# Editing a nanobody against shikimate kinase

The target is shikimate kinase from unclassified Candidatus Omnitrophota.

Target sequence: MKNIYLVGFMGTGKTTVGKLLSQSLNKRFVETDELIEKREGKKIVDIFAHYGEPYFRKVEKEVLRKVANQSDLVVSCGGGIVIDEENVRLLKTTGVMICLTADVECIYERTKKYTHRPLLNVDDPIKRIKELILKREPFYKKADYFVDTSLLSCEEVVKKIVEILKDAQIIPNSS

Starting nanobody, numbered sequentially along the chain: QVQLQESGGGLVQPGGSLRLSCAASGTRIRYRSMGWYRQAPGKERELVASIASARYIEYAESVEGRFTISRDNVKNTLYLQMNSLKPEDTAMYYCRDRTSQSWGQGTQVTVSS

This is the structural model for those sequences.
């Protein structure tokens, strides 16, 4: 089975949906940000603080390449992974790229308790979220499929993703 | 296999309106990136409008404010509402499933007085 890559801004439910999806499909689940932290022995916020964003993006790309060499994975991708066109190409050639979306307000409510995220620790988080979404929108639009999560439970989102995978013939329609 | 069938083209006066339809079969367009393209004689085919989700809608600058892309997930149909039509909108209009890269056969829109 090709890998299933979940992309989208933070707060769209990629990790929770990814775990549920992997359980439903009996496939392994991988989270790129967690792999980065394991590799570096540091939390994402500390990597940014000590080494900066260019270093983080280099490590992220290297981690993604290792993930993409595997198969039969459900992958929760870090929210900024799509900024690099090489990363997007890798996702689309080694699997199916599904973008999860949500309202700016939904993203804010889901993420405001994570003030340690370096991209949202600012005076006006709503404005920052809008800016980041707009900057990343050209890259997210390259995804193969799109699911809006704003008014759905994680279980409902998983059902829609399974519909997509059956329609795309990535999993059997009759199973 | 995705099949796309456009309709709704025709001859219209400047300032008029048309609604193009694209009926899809063999897939559900609900989750896909869909688009309308057009090709005028002697020109390259260009993107007019695309919809990936309710949040990711894009328009060519030349049609912004005049055209509206939408879809009906129950009818599995993509629409292009074209208002305030101009002679330069004259072209063959194509529906595209951008996910599978499938094209429809096209429908002609002609804007002339």
């Amino acid at each position: 089975m090709k890998n299933i890559y979940l992309v989208g801004f933070m707060g769209t439910g990629k990790t929770t949906v990814g775990k549920l999806l992997s359980q439903s499909l009996n496939k392994r689940f991988v989270e790129t940000d967690e792999l980065i932290e394991k590799r570096e022995g540091k939390k994402i916020v500390d990597i940014f603080a000590h080494y900066g964003e260019p270093y983080f993006r280099k490590v992220e790309k290297e981690v993604l390449r290792k993930v993409a060499n595997q198969s039969d994975l459900v992958v929760s991708c870090g929210g900024g992974i799509v900024i690099d066109e090489e990363n997007v190409r890798l996702l689309k050639t080694t699997g199916v790229m599904i973008c999860l979306t949500a309202d700016v307000e939904c993203i804010y409510e889901r993420t405001k308790k994570y003030t340690h995220r370096p991209l949202l620790n600012v005076d006006d988080p709503i404005k920052r979220i809008k800016e980041l979404i707009l900057k990343r929108e050209p890259f997210y639009k390259k995804a193969d499929y799109f699911v809006d999560t704003s008014l759905l439970s994680c279980e409902e989102v998983v059902k829609k993703i399974v519909e997509i995978l059956k329609d795309a013939q990535i999993i059997p329609n009759s199973s | 296999q995705v099949q796309l069938q456009e309709s709704g083209g025709g001859l219209v006066q400047p300032g008029g309106s048309l609604r193009l339809s694209c009926a899809a079969s063999g897939t559900r367009i609900r989750y896909r990136s869909m688009g309308w393209y057009r090709q005028a004689p002697g020109k390259e085919r260009e993107l007019v409008a695309s919809i990936a989700s309710a949040r990711y809608i894009e328009y060519a600058e030349s049609v912004e404010g005049r055209f509206t892309i939408s879809r009906d997930n129950v009818k599995n149909t993509l629409y292009l509402q074209m208002n305030s039509l101009k002679p330069e909108d004259t072209a063959m209009y194509y529906c595209r499933d951008r996910t599978s890269q499938s094209w429809g056969q096209g429908t002609q829109v002609t804007v002339s007085s």

All structures and outcomes here are computed rather than measured, so read every effect on binding as a prediction.

## Trial 1: Tyr31Trp

Tyr31Trp, in the binder's CDR1 loop, ranks worse than the starting design. The tyrosine lies against target Tyr145, Lys160 and Ile164, hydrogen-bonds to Glu163 and pairs its backbone with that of Phe146. Tryptophan yields no reliable placement of the binder, perhaps because its larger ring does not fit. Tyr31 stays.

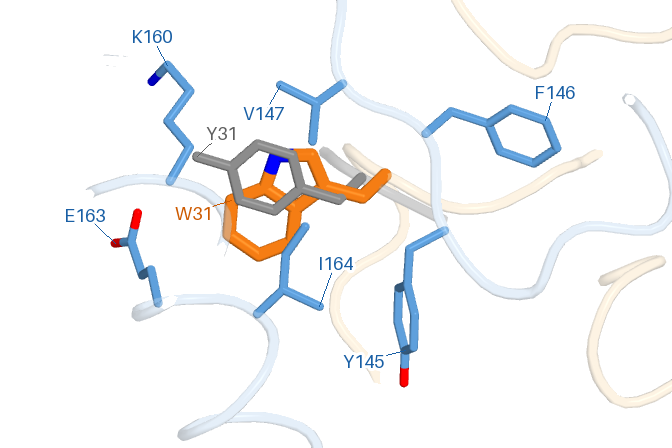
Tyr31Trp, with the old side chain gray, the new one orange and target residues, including Tyr145, Glu163 and Ile164, blue. These views use one predicted model apiece and draw its polar contacts as dashes; a bond that most other predictions lack is treated as absent in the text.

## Trial 2: Arg55Ser

Arg55Ser, in CDR2, is expected to make a stronger binder. Arginine forms salt bridges with target Asp103 and Asp148 and a hydrogen bond with Ser150. Serine trades these for hydrogen bonds to Thr101 and Asp148, while binder Ser33 and Ser53 gain contacts of their own. The shorter side chain may let the loop settle closer. The edit is carried forward.

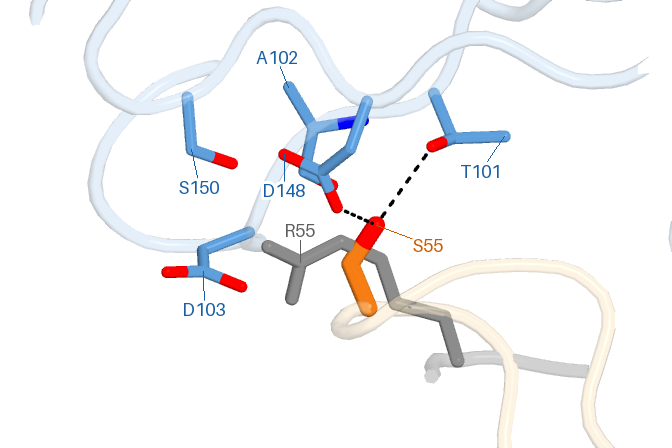
Arg55Ser beside target Thr101, Ala102, Asp103, Asp148 and Ser150.

## Trial 3: Thr99Lys

With Thr99Lys, in CDR3, the design is more likely to bind, by the model. Threonine hydrogen-bonds to the backbone of target Asp144. Lysine instead forms a salt bridge with that residue's side chain and also reaches Tyr145, so both its charge and its length probably help. Lys99 joins Ser55 in the best design so far.

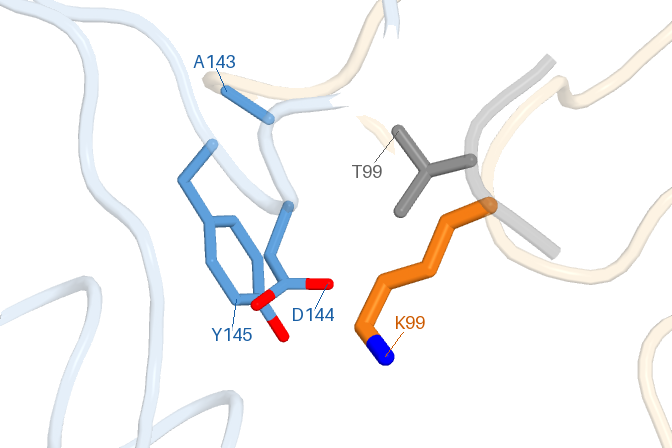
Thr99Lys near target Ala143, Asp144 and Tyr145.

## Trial 4: Arg30Tyr

Arg30Tyr, in CDR1, ranks far worse. In the best design so far, this arginine pairs with Glu163 and Asp167, acidic residues on a target helix. The neutral tyrosine finds no lasting contact, and hydrogen bonds from binder Ser55 and Tyr56 disappear too. Losing the charge pairing seems to unsettle the wider interface, and Arg30 is kept.

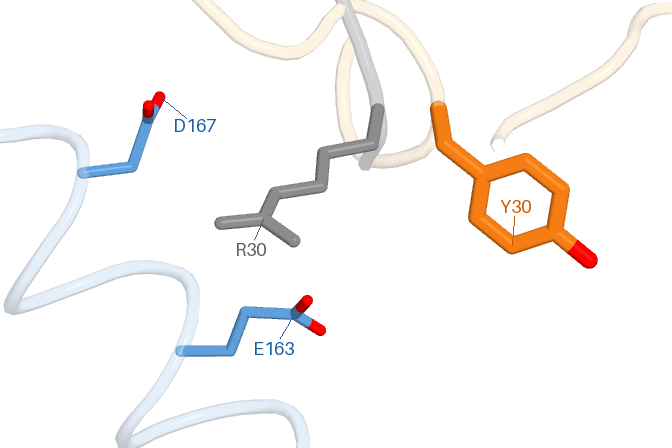
Arg30Tyr with target Glu163 and Asp167.

## Trial 5: Ser53Thr

A weaker binder is expected from Ser53Thr, in CDR2. Threonine keeps serine's hydrogen bond to target Thr101 and its contact with Asp148, and adds packing against Thr101 and Phe146. Meanwhile, binder Arg28 replaces Arg30 in the salt bridges to the target helix. These contacts do not clearly explain the drop, though the extra methyl group may crowd the site. Ser53 remains.

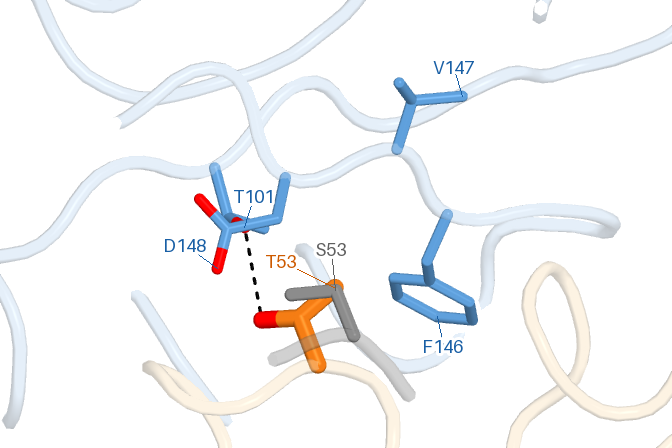
Ser53Thr among target Thr101, Phe146, Val147 and Asp148.

## Trial 6: Lys99Glu

Lys99Glu makes the design far less likely to bind, by the model. The salt bridge from CDR3 to target Asp144 is lost, along with packing on Tyr145, and glutamate only grazes Lys92, Lys141, Lys142 and Ala143. Repulsion from Asp144 plausibly outweighs any attraction to those target lysines. Lys99 is retained.

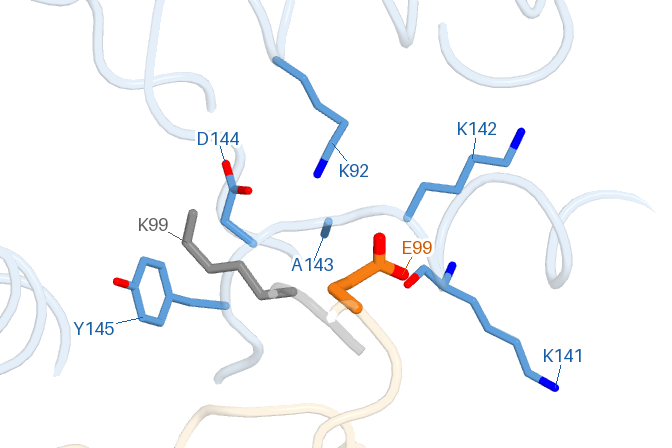
Lys99Glu with target Lys92 and the stretch from Lys141 to Tyr145.

## Trial 7: Tyr56Met

Tyr56Met, in CDR2, ranks better. Methionine still rests against target Glu137, Lys141 and Phe146, but gives up tyrosine's contact with Thr101 and its hydrogen bond to the Glu137 backbone. A flexible nonpolar chain may fit this surface more comfortably, though the contacts alone do not show why. Elsewhere, binder Arg28 gains salt bridges to target Glu163 and Asp167, and binder Arg30 lets go of the latter. Met56 is carried forward with Ser55 and Lys99.

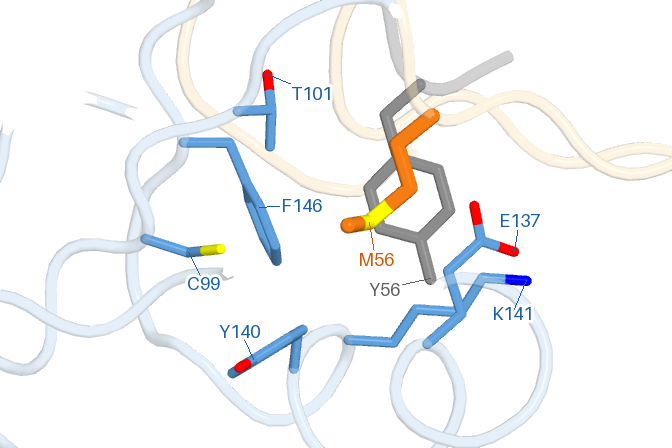
Tyr56Met beside target residues including Thr101, Glu137, Lys141 and Phe146.

## Trial 8: Tyr31Thr

Tyr31Thr is expected to give a far weaker binder. The backbone hydrogen bond to target Phe146 survives, as does contact with Ile164. However, the short side chain no longer covers Tyr145, Val147, Lys160 or Glu163, and the hydrogen bond to Glu163 goes. Backbone pairing apparently cannot make up for the missing ring, so Tyr31 stays.

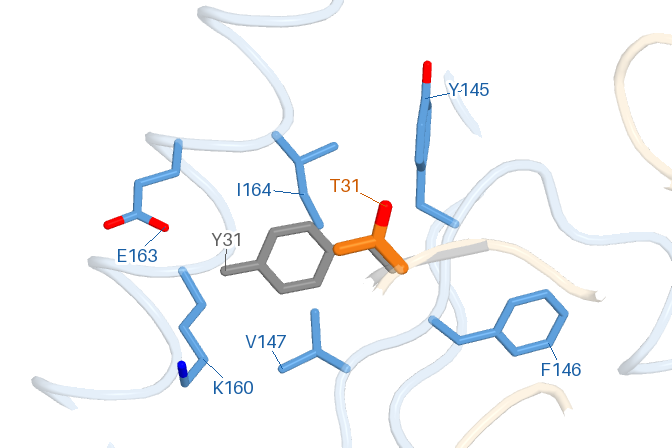
Tyr31Thr with target Tyr145, Phe146, Val147, Lys160, Glu163 and Ile164.

## Trial 9: Ser33Thr

The design with Ser33Thr, in CDR1, ranks far worse. Serine sits against target Phe146, whereas threonine only brushes it and Lys141. Binder Ser55 and Lys99 also lose their packing on target Asp103 and Asp144, respectively. This suggests that even an added methyl group can wedge the surfaces apart. Ser33 is kept.

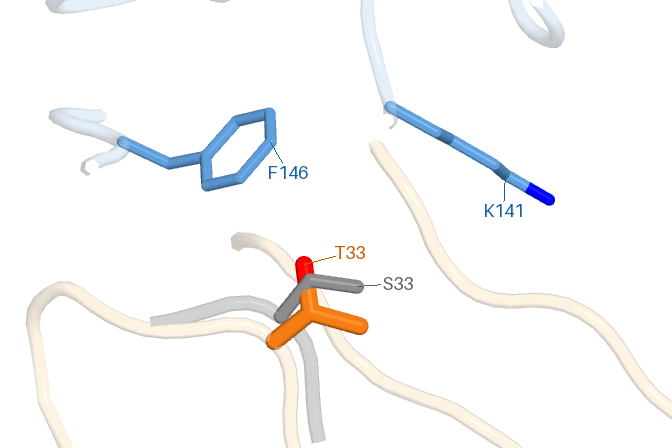
Ser33Thr near target Lys141 and Phe146.

## Trial 10: Tyr31Pro

By the model, Tyr31Pro leaves the design less likely to bind. Proline touches target Tyr145 and Ile164 and preserves the backbone bond with Phe146, but loses tyrosine's contacts with Val147, Lys160 and Glu163. Binder Arg28 also parts from target Glu163. The compact ring probably fills too little of the site, and the edit is dropped.

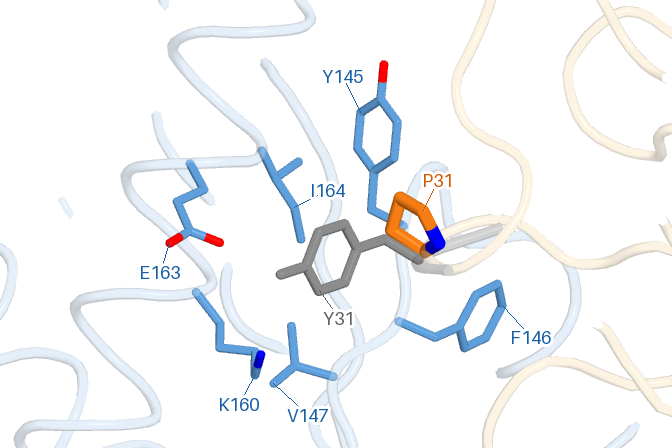
Tyr31Pro among target residues including Tyr145, Phe146, Glu163 and Ile164.

## Trial 11: Ala52Tyr

Ala52Tyr, in CDR2, ranks about the same as the best design so far. Alanine touches target Phe146, and tyrosine extends this to Lys141. Binder Arg28 loses its salt bridges while Arg30 regains the one to target Asp167, so gains and losses may cancel. Ala52 stays.

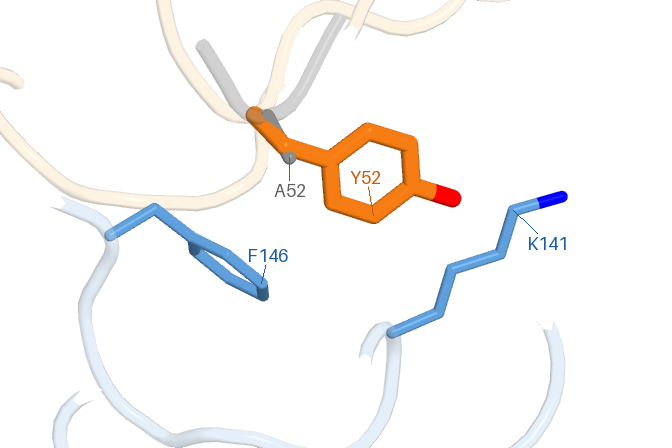
Ala52Tyr beside target Lys141 and Phe146.

## Trial 12: Lys99Gly

With Lys99Gly, the design is expected to be a weaker binder. Lacking a side chain, glycine replaces neither the salt bridge to target Asp144 nor the packing against Tyr145, and makes no consistent contact. The penalty is milder than with glutamate, which fits losing an attraction without adding a repulsion. Lys99 remains.

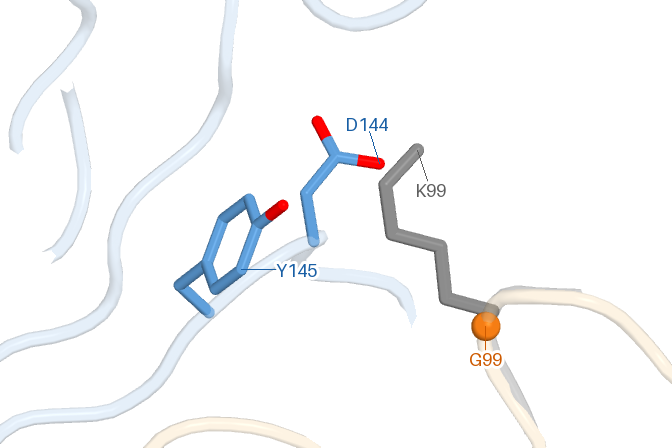
Lys99Gly with target Asp144 and Tyr145.

## Trial 13: Ser55Arg

Ser55Arg, which restores the starting residue, ranks worse. The salt bridges to target Asp103 and Asp148 return, at the cost of serine's hydrogen bonds, including those to Thr101 and the Ala102 backbone. As in the earlier comparison, close hydrogen bonding appears to suit this spot better than a long charged chain. Ser55 is retained.

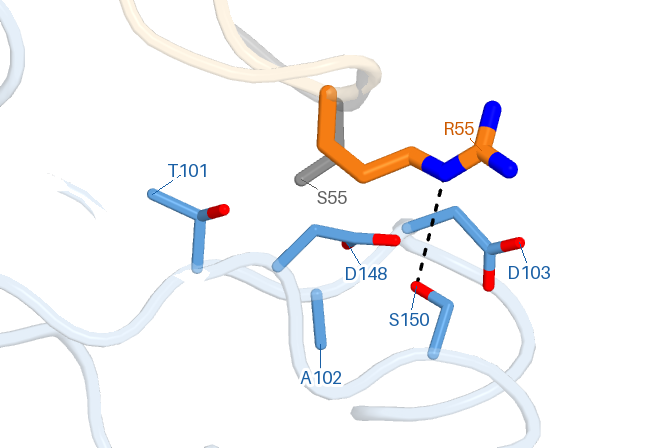
Ser55Arg near target Thr101, Ala102, Asp103, Asp148 and Ser150.

## Trial 14: Arg28Phe

Binding is far less likely, by the model, after Arg28Phe in CDR1. Arginine pairs with target Glu163 and Asp167, whereas phenylalanine merely leans on Asp167. Binder Tyr31 also loses contact with target Tyr145, and binder Arg98 its hydrogen bond to the backbone of target Lys141. An uncharged ring seems a poor partner for this acidic patch, and Arg28 stays.

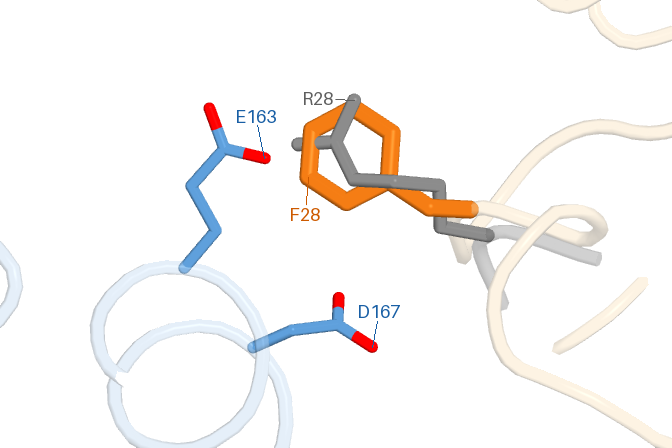
Arg28Phe beside target Glu163 and Asp167.

## Trial 15: Lys99Ser

Lys99Ser ranks worse. Like the starting threonine, serine hydrogen-bonds to the backbone of target Asp144, but it offers no salt bridge and misses Tyr145. Neighboring binder Arg98 also loses its hold on target Lys141. A short polar group seems unable to stand in for the positive charge, so Lys99 is kept.

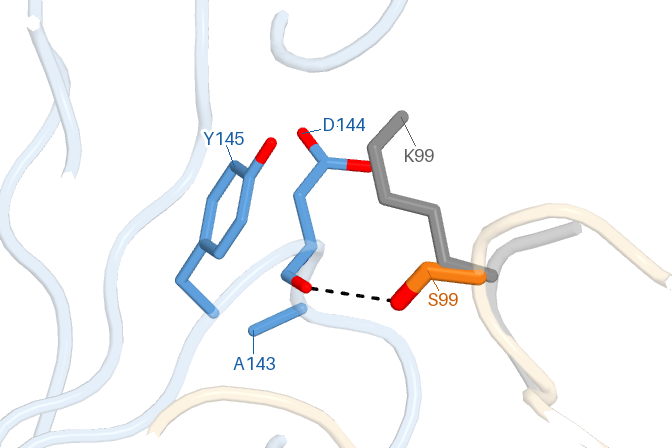
Lys99Ser with target Ala143, Asp144 and Tyr145.

## Trial 16: Ser53Lys

Ser53Lys is expected to produce a far weaker binder. Serine hydrogen-bonds to target Thr101 and nestles against Asp148. Lysine might seem a natural partner for that acid, but the model finds no dependable arrangement of the complex. Together with the threonine result, this suggests a shortage of room. Ser53 stays.

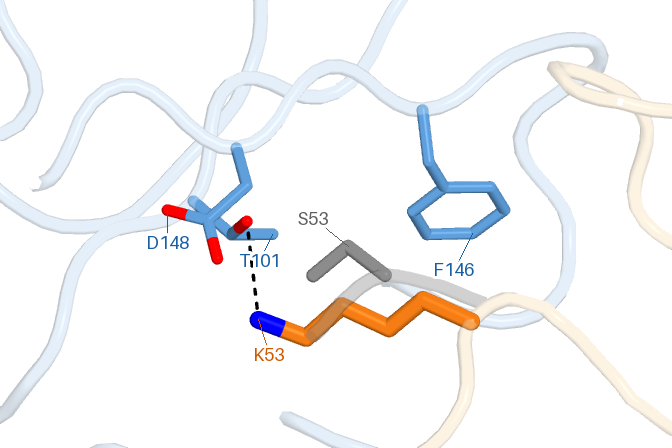
Ser53Lys near target Thr101, Phe146 and Asp148.

## Trial 17: Ala52Leu

The design carrying Ala52Leu ranks worse. Leucine keeps alanine's contact with target Phe146 and adds Lys141, while binder Arg28 loses its salt bridge to target Glu163. Tyrosine makes similar changes without a penalty, so the contacts leave the difference unexplained; leucine's branched shape may fit less well. Ala52 is retained.

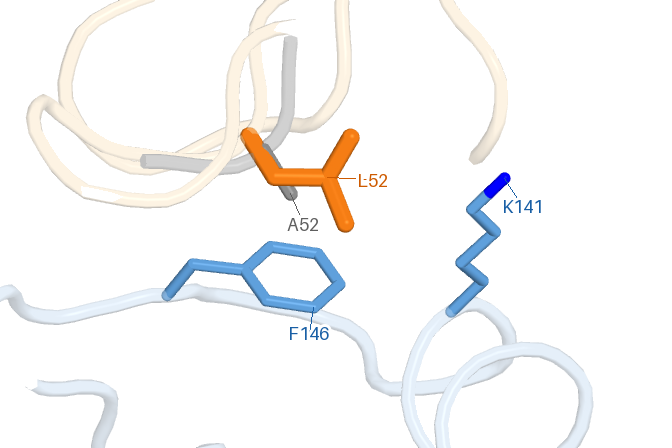
Ala52Leu with target Lys141 and Phe146.

## The design with Arg55Ser, Tyr56Met and Thr99Lys

The best design overall combines Arg55Ser, Tyr56Met and Thr99Lys. It ranks far better than the start, and its interface is predicted with confidence.

Final sequence: QVQLQESGGGLVQPGGSLRLSCAASGTRIRYRSMGWYRQAPGKERELVASIASASMIEYAESVEGRFTISRDNVKNTLYLQMNSLKPEDTAMYYCRDRKSQSWGQGTQVTVSS

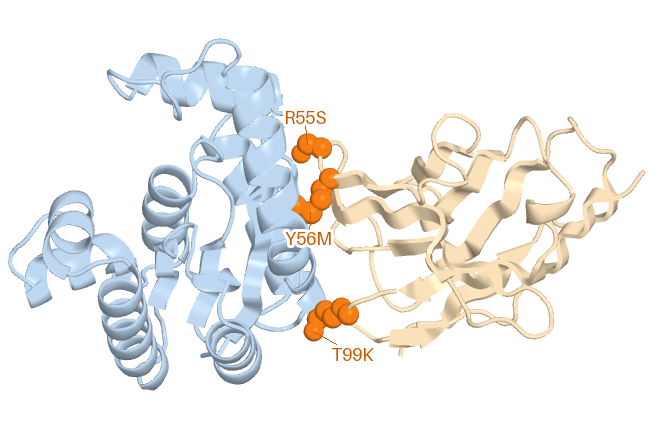
The whole final complex, with the target pale blue, the binder pale orange and the side chains changed by Arg55Ser, Tyr56Met and Thr99Lys as orange spheres.

## What this target wants from a binder

The predictions favor a binder centered on the target strand from Tyr145 to Asp148. Binder Tyr31 pairs with that strand through its backbone and reaches the adjacent helix with its ring and hydroxyl. Both the larger and the smaller replacements tried rank worse.

Around it, they favor small side chains: serine at binder position 33, against target Phe146, and at positions 53 and 55, hydrogen-bonding around target Thr101 and Asp148. Methionine is preferred to tyrosine at binder position 56. Alanine suffices at 52, where tyrosine is also tolerated.

Positive charge is favored at particular places: binder Arg28 and Arg30 facing target Glu163 and Asp167, and binder Lys99 facing target Asp144. Binder Glu58 and Arg98 also engage target Lys141, though neither is tested by an edit.

The predictions argue against aromatic rings at binder positions 28 and 30, extra bulk at 33 and 53, leucine at 52, and short or acidic residues at 99. They also disfavor arginine at 55 despite its salt bridges, which suggests that a complementary charge helps only where the side chain fits.